# Nanobody substitutions against a Bacillaceae transcobalamin-like domain

The target is a Bacillaceae protein containing a transcobalamin-like C-terminal domain. The binding site is a surface of strands and loops with exposed aromatic, polar and acidic side chains, and the binder is a 121-residue nanobody (VHH). All structures and binding effects are model predictions, and experiments could show otherwise.

Target sequence: MKKFNWIFLLLTLSMFIVGCQANDQTSNTNGTVTITISENKQEEIIATKEIELNDETNLMTLMEENFDIVVEGDGFITAIEGEEQVPDNNLYWMYTVNGEQANVGASDFELSPNDKVNFDLQEVSY

Starting nanobody: QVQLQESGGGLEQPGGSLRLSCATSGVGIRILIMGWYRQAPGKQRELVATFNIHGIIKYADFVEGRFTISRDNAKNTVYLQMNGLRPEDTAVYYCHALIQDFLRRVPGIYWGQGTQVTVSS

The two are predicted to dock like this:
């Protein structure tokens, strides 16, 4: 009985919080994006966040606000969420927007509602 | 923004030579990996030669010492010197690069349009 009530309370609280605060559909009139941090060509997901686009749509600004990013002197990302690239092994951070390589750099990329961004640490084979 | 342009393909006799060029254009670019792939009719695209930012070079086994990859950093150009050409070297040769620029923050993958190499039988 205690175990059943506790599980039922946790499920209702979880569903109630998600359901009530998932009026994100109404807050999504300004739109949200999904940013996923992964490795090994998305075989391992490190983090996924849904991010509101309110007053900010710049990809790099949203990345810096929402993830732990290490940037070296020329503005190049070298680590995300504690995972560091390894140039000697051709292991680099790469990104796509909606599954495609973007034509502009992340510093100039302005996201649109429902964009799906993936930053992936991958070995670039040749 | 970033563009790769191949040149130098053509028709050769067995045992002949060709020099392929790949010019890279773009502002503030950093080439991390660059090289050549080829695709013969009915076959999959395959690696020919690459180098990385540390100058480490890799050749496919079929090259057998006949081809040499090099670069001219002043011209942002990579070359493939092809000697001892054989009919089986007939293919479209593609320039390939992993390039990073200041605005991208992370690298991107680029391909040229290809240049035809034909070695008569």
């Amino acid at each position: 009985m205690k175990k059943f009530n506790w599980i039922f309370l946790l499920l209702t609280l979880s569903m109630f919080i998600v359901g009530c605060q998932a009026n994100d559909q109404t807050s999504n009139t300004n739109g949200t994006v999904t940013i996923t941090i992964s490795e090994n060509k998305q075989e391992e997901i490190i983090a996924t966040k849904e991010i509101e686009l309110n007053d900010e749509t710049n990809l790099m600004t949203l990345m810096e606000e929402n993830f732990d990013i290490v940037v070296e002197g020329d503005g190049f990302i070298t680590a995300i969420e504690g995972e560091e690239q390894v140039p000697d092994n051709n292991l680099y951070w790469m990104y796509t927007v909606n599954g495609e390589q973007a034509n502009v750099g992340a510093s100039d990329f302005e996201l649109s509602p429902n964009d799906k961004v993936n930053f992936d640490l991958q070995e670039v084979s040749y | 923004q970033v563009q790769l342009q191949e040149s130098g393909g053509g028709l050769e006799q067995p045992g002949g030579s060709l020099r392929l060029s790949c010019a890279t254009s773009g502002v503030g670019i950093r080439i991390l990996i660059m090289g050549w792939y080829r695709q013969a009719p009915g076959k999959q695209r395959e690696l020919v030669a690459t180098f990385n930012i540390h100058g480490i070079i890799k050749y496919a086994d079929f090259v057998e010492g006949r081809f040499t990859i090099s670069r001219d950093n002043a011209k942002n150009t990579v070359y493939l010197q092809m000697n001892g050409l054989r009919p089986e070297d007939t293919a479209v040769y593609y320039c390939h690069a992993l390039i990073q620029d200041f605005l991208r923050r992370v690298p991107g993958i680029y391909w040229g349009q290809g240049t035809q190499v034909t070695v008569s039988s």

Residues are numbered sequentially along each chain, without an antibody numbering scheme. Each trial makes a substitution in the parent sequence, the best nanobody up to that point, and is compared with it.

## Trial 1. Phe102→Tyr

Phe102, in CDR3, only grazes target Asp74, Phe76 and Ser107. Adding a hydroxyl leaves predicted affinity about the same, and the parent sequence is retained. Tyrosine brushes Asp74 alone, which suggests that neither ring contributes much in this pose.

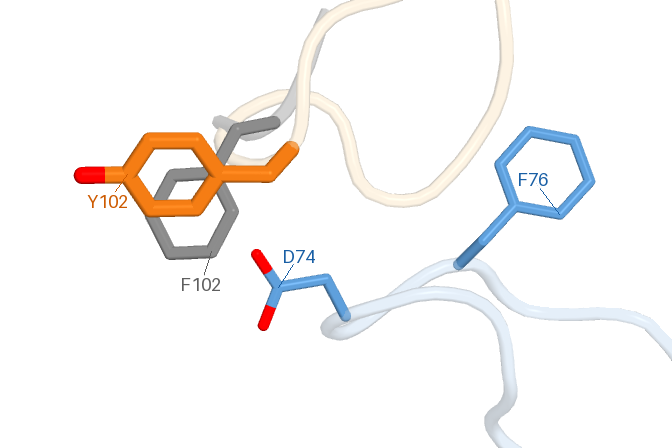
Phe102→Tyr near target Asp74 and Phe76, with the old side chain in gray, the new one in orange and target residues in blue. The close-ups each come from a single predicted structure, whose polar contacts are dashed; the text follows the consensus of the predictions, so the two can differ.

## Trial 2. Met34→Gln

Met34 lies in CDR1 and has no consistent contact with the target. Glutamine is expected to have little effect on affinity and is not carried forward. It also stays out of the interface, so its polar amide has no target partner.

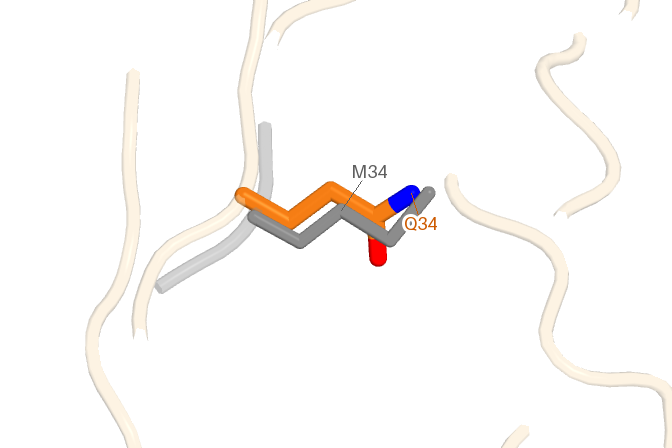
Met34→Gln, with no target residue close enough to be drawn.

## Trial 3. Arg105→Gly

Arg105, in CDR3, rests against target Met60, Gly75 and Ile77. It hydrogen-bonds to Ser107 and the Gly75 backbone, and pairs its own backbone with that of Ile77. Glycine is predicted to diminish binding and is rejected. The variant has no reliably modelled pose, so its contacts cannot be described. One possibility is that glycine makes the loop too flexible.

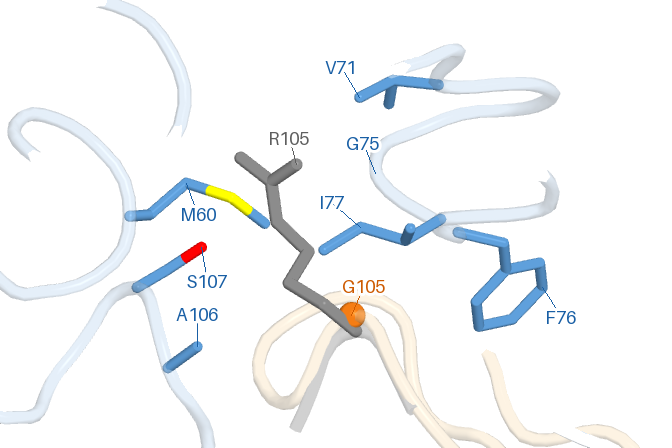
Arg105→Gly among target residues including Met60, Gly75, Ile77 and Ser107.

## Trial 4. Leu103→Phe

Leu103, also in CDR3, touches target Asp108 and forms backbone hydrogen bonds with Ala106 and Ser107. Predicted affinity is essentially unchanged with phenylalanine, so leucine stays. The ring only skims target Gly105, Ala106 and Asp108. The backbone bonds disappear without evident cost, suggesting that this local arrangement is dispensable.

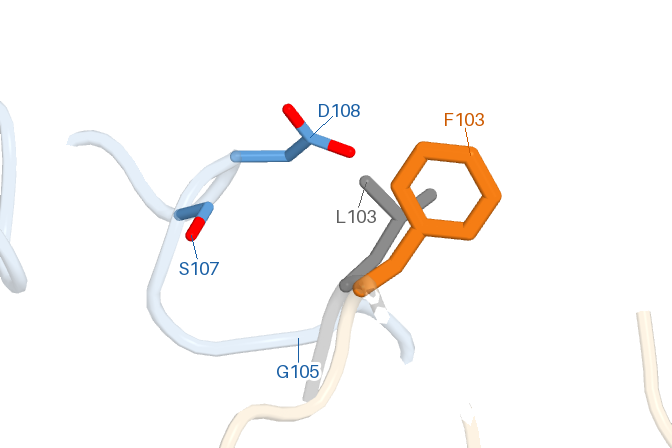
Leu103→Phe beside target Gly105, Ser107 and Asp108.

## Trial 5. Ile33→Phe

Ile33, in CDR1, sits against target Asn90, Val124 and the C-terminal Tyr126. Phenylalanine makes no appreciable difference to predicted binding and is not adopted. It trades Asn90 for Ser125 while keeping Val124 and Tyr126, so a larger hydrophobic group apparently covers the target's tail equally well.

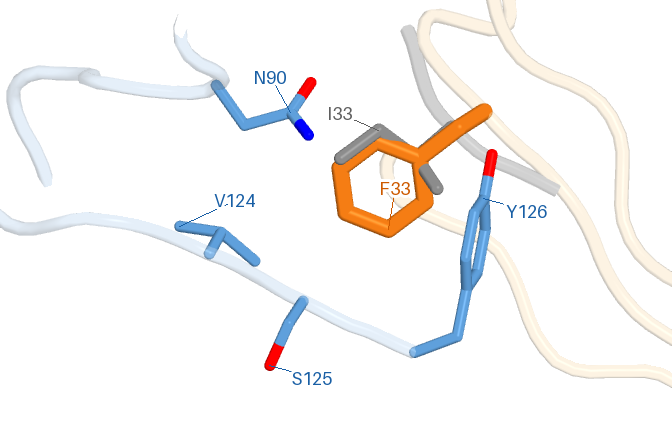
Ile33→Phe with target Asn90, Val124, Ser125 and Tyr126.

## Trial 6. Thr50→Gly

Thr50, in CDR2, contacts target Tyr126, as do nanobody Tyr37, Leu47 and Lys58. Removing its side chain is predicted to boost binding greatly, and the variant becomes the parent sequence.

Gly50 itself has little contact with Tyr126, but nanobody His96 gains a hydrogen bond to that residue's backbone. Elsewhere, nanobody Arg105 loses its bond to target Ser107. The branched threonine probably crowds the terminal tyrosine, and the vacated space may let it settle within reach of His96.

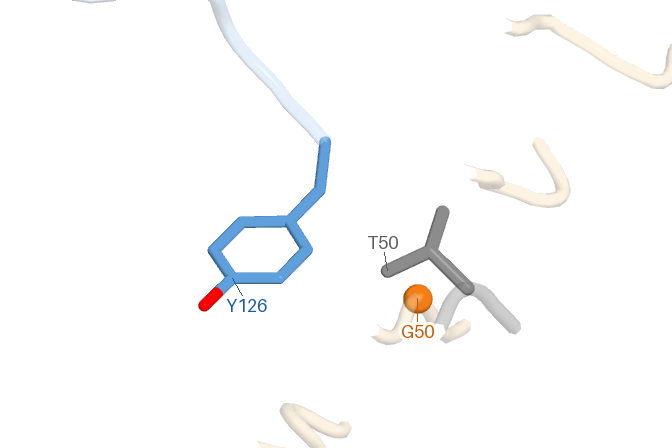
Thr50→Gly next to target Tyr126.

## Trial 7. Ile33→Val

In the new parent sequence, Ile33 still spans target Asn90, Val124 and Tyr126. With valine, one carbon smaller, predicted affinity is much lower, and isoleucine is kept.

Val33 retains only Tyr126, and nanobody His96 no longer lies against that tyrosine. Nanobody Arg105 regains its bond to target Ser107. Since phenylalanine also gives up Asn90 and is tolerated, the likelier cause is lost hydrophobic reach toward Val124, with looser seating of the target's tail.

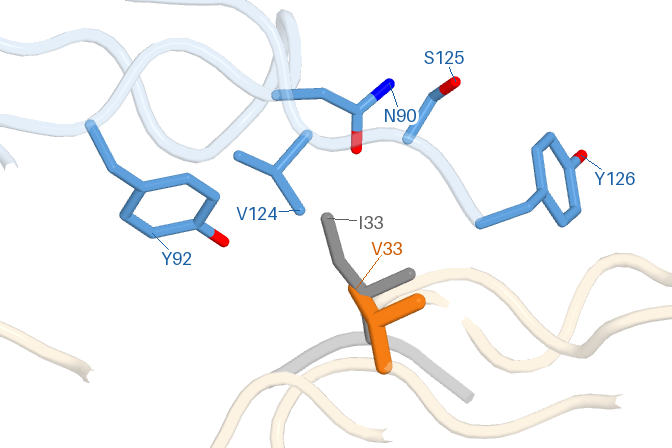
Ile33→Val with target Asn90, Tyr92, Val124, Ser125 and Tyr126.

## Trial 8. Lys58→Arg

Lys58, in CDR2, lies alongside target Tyr126. Arginine is expected to leave affinity much as it is, and the parent sequence stands. The contact persists, plausibly because both residues offer the ring a long aliphatic stem.

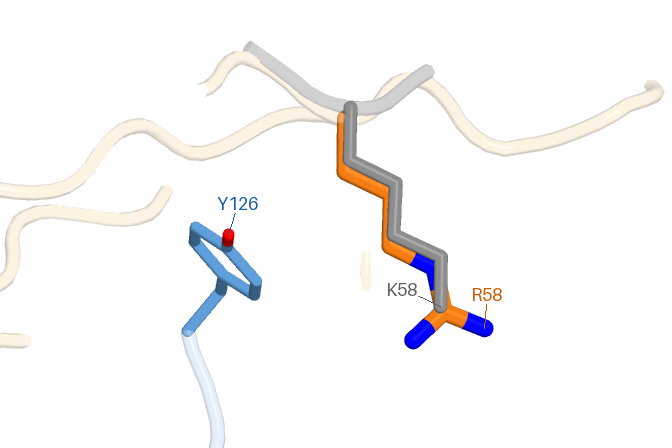
Lys58→Arg alongside target Tyr126.

## Trial 9. Pro107→Leu

Pro107, in CDR3, contacts target Tyr92 and Met94. Leucine is expected to enhance affinity substantially, and it joins Gly50 in the parent sequence.

Leu107 keeps both contacts and also reaches target Phe76, probably filling this hydrophobic patch more completely than the compact proline ring. The surrounding interface shifts too. Nanobody Arg104 exchanges a hydrogen bond to the target Ala102 backbone for contact with Val104 and a backbone bond with Gly105. Nanobody Arg105 leaves target Met60 and loses its backbone bond with Ile77, while nanobody His96 gains contact with target Ser125. Release of proline's backbone constraint may therefore contribute as well.

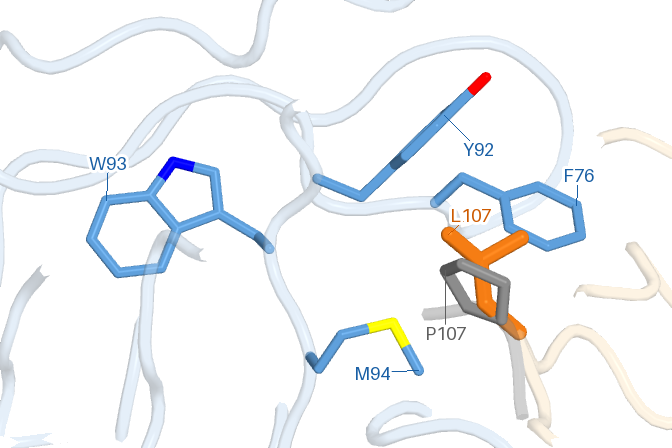
Pro107→Leu with target Phe76, Tyr92, Trp93 and Met94.

## Trial 10. Leu32→Met

Leu32, in CDR1, leans on target Tyr92. Predicted affinity is lower with methionine, which is discarded. Met32 still touches Tyr92, but nanobody Leu107 loses target Phe76. The longer, unbranched chain may disturb the neighboring CDR3 packing.

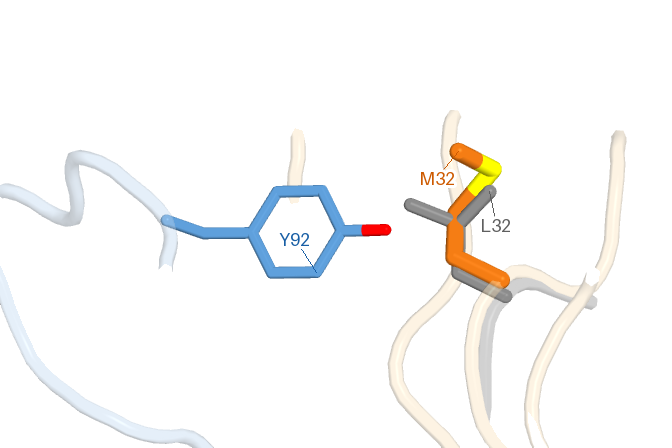
Leu32→Met against target Tyr92.

## Trial 11. Phe102→Arg

Phe102 now rests on target Phe76. Arginine gives comparable predicted affinity and is not retained. It makes only glancing contact with Phe76, while nanobody Arg105 moves onto that ring and loses a salt bridge to target Asp74. Nanobody Val106 also picks up target Asn103. The loop seems able to exchange one set of contacts for another.

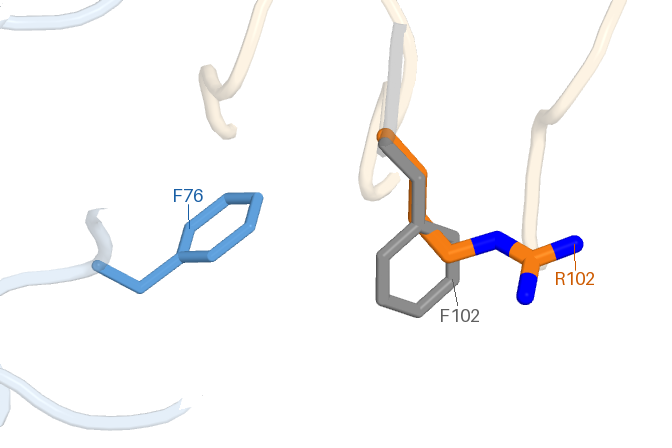
Phe102→Arg near target Phe76.

## Trial 12. Ile33→Thr

Ile33 continues to contact target Asn90, Val124 and Tyr126. Threonine is predicted to diminish binding, so the parent sequence is unchanged.

Thr33 touches Ser125 and Tyr126 but misses Asn90 and Val124. Nanobody Asn52 loses its hydrogen bond to target Asn90, nanobody His96 leaves target Ser125, and nanobody Ile53 replaces His54 against target Pro87. Like valine, threonine appears too short to support this region. The contacts do not explain why its penalty is milder, and the two trials use different parent sequences.

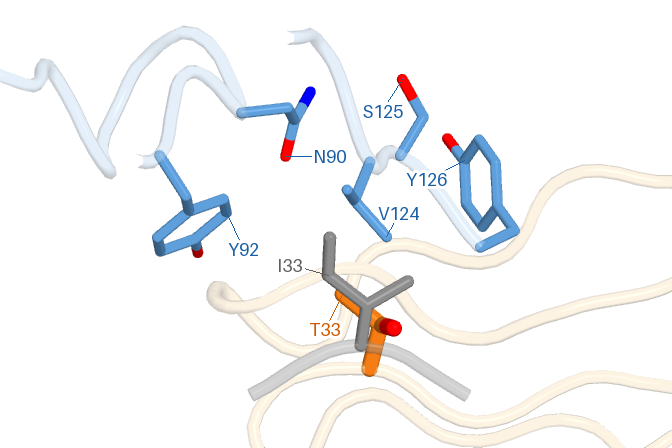
Ile33→Thr with target Asn90, Tyr92, Val124, Ser125 and Tyr126.

## Trial 13. Arg105→Lys

In the current pose, Arg105 lies against target Asp74, forms salt bridges with Asp74 and Asp108, and makes a backbone hydrogen bond with target Gly105. Lysine has no clear effect on predicted binding, and arginine stays. Only the backbone bond survives, and nanobody Arg104 loses contact with target Val104. The salt bridges thus seem to add little, as is common for ion pairs exposed to water.

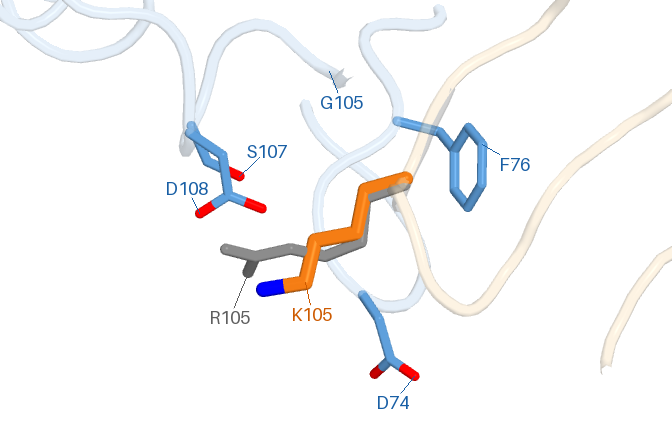
Arg105→Lys with target Asp74, Phe76, Gly105, Ser107 and Asp108.

## Trial 14. Arg105→Ser

This substitution replaces the same arginine, the partner of target Asp74, Asp108 and Gly105, with a small neutral residue. Predicted affinity is again similar, and the parent sequence is retained.

Serine hydrogen-bonds to the target Asp74 backbone and touches Gly75 and Phe76. Neither charge nor length appears necessary here. The penalty in trial 3 may reflect glycine's flexibility, or a greater dependence on arginine in the starting pose.

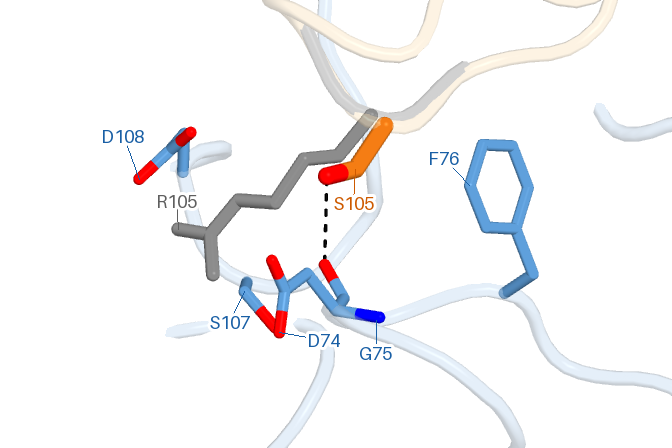
Arg105→Ser with target Asp74, Gly75, Phe76, Ser107 and Asp108.

## Trial 15. Leu98→Gly

Leu98, in CDR3, sits among target Tyr92, Met94 and Val124. Glycine is expected to reduce affinity sharply and is rejected.

Gly98 keeps only a faint contact with Val124. Nanobody Ile33 and Asn52 both lose target Asn90, and nanobody His54 loses target Pro87. New contacts from nanobody Ile33 to target Ser125 and from nanobody Arg105 to target Ser107 do not compensate. Removing leucine probably leaves a cavity in the hydrophobic center of the interface.

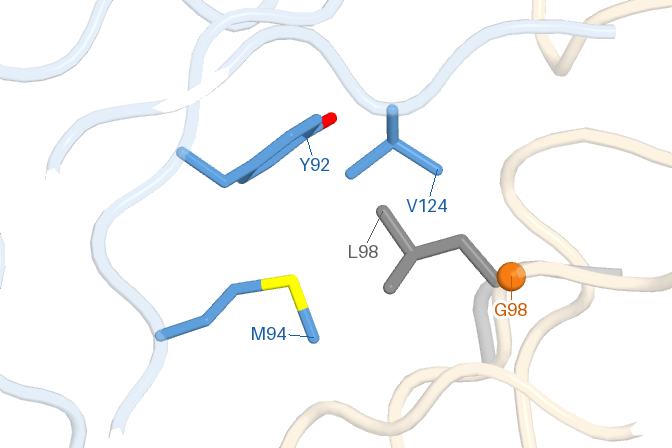
Leu98→Gly facing target Tyr92, Met94 and Val124.

## Trial 16. Lys58→Met

Lys58 still flanks target Tyr126. With uncharged methionine, predicted affinity is about level, and lysine is kept. Methionine maintains the contact, as arginine does, suggesting that a long side chain suffices regardless of charge.

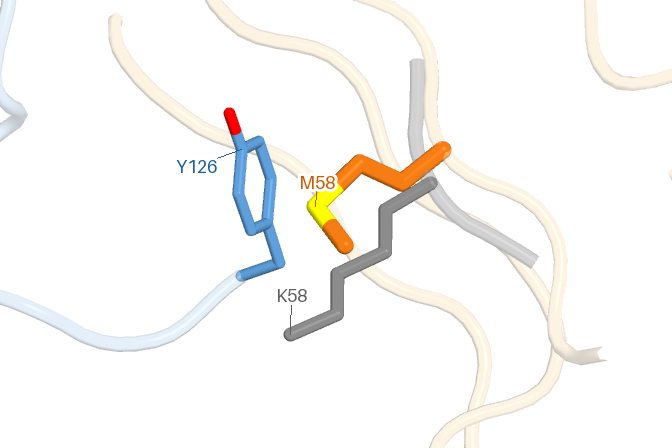
Lys58→Met alongside target Tyr126.

## Final design

The best design is the nanobody from trial 9, carrying Thr50→Gly + Pro107→Leu. Its predicted affinity is much higher than that of the starting nanobody, and its interface is modelled with confidence.

Final nanobody: QVQLQESGGGLEQPGGSLRLSCATSGVGIRILIMGWYRQAPGKQRELVAGFNIHGIIKYADFVEGRFTISRDNAKNTVYLQMNGLRPEDTAVYYCHALIQDFLRRVLGIYWGQGTQVTVSS

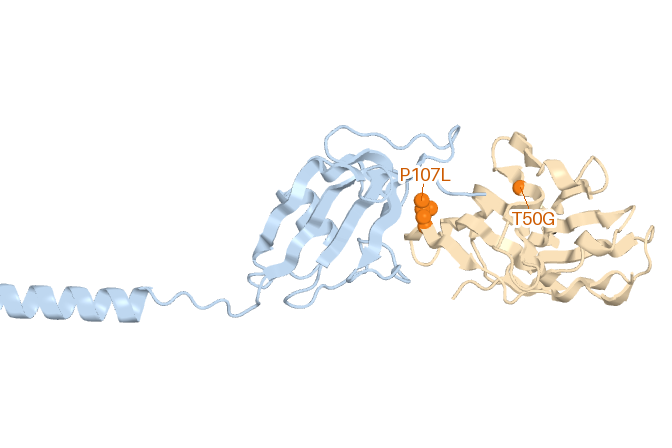
The final complex, with the target in pale blue, the nanobody in pale orange and the substituted positions, Gly50 and Leu107, as orange spheres.

## What the predictions favor for this target

The predictions favor hydrophobic coverage of target Phe76, Tyr92, Met94 and Val124. Nanobody Leu98 and Leu107 carry much of this packing, supported by Leu32, and position 33 needs a hydrophobic side chain with the reach of isoleucine or phenylalanine. They also favor room for the target's terminal Tyr126. Glycine at nanobody position 50 appears to supply it, with Tyr37 and His96 hydrogen-bonding to the tyrosine's backbone and Leu47 and a long side chain at 58 flanking it.

Nanobody positions 34, 102 and 103 tolerate the substitutions tested, and charge at 58 or 105 brings no clear predicted advantage. The choices to avoid in the nanobody are short side chains at 33, glycine at 98, methionine at 32, a return to threonine at 50 or proline at 107 and, at least in the starting pose, glycine at 105.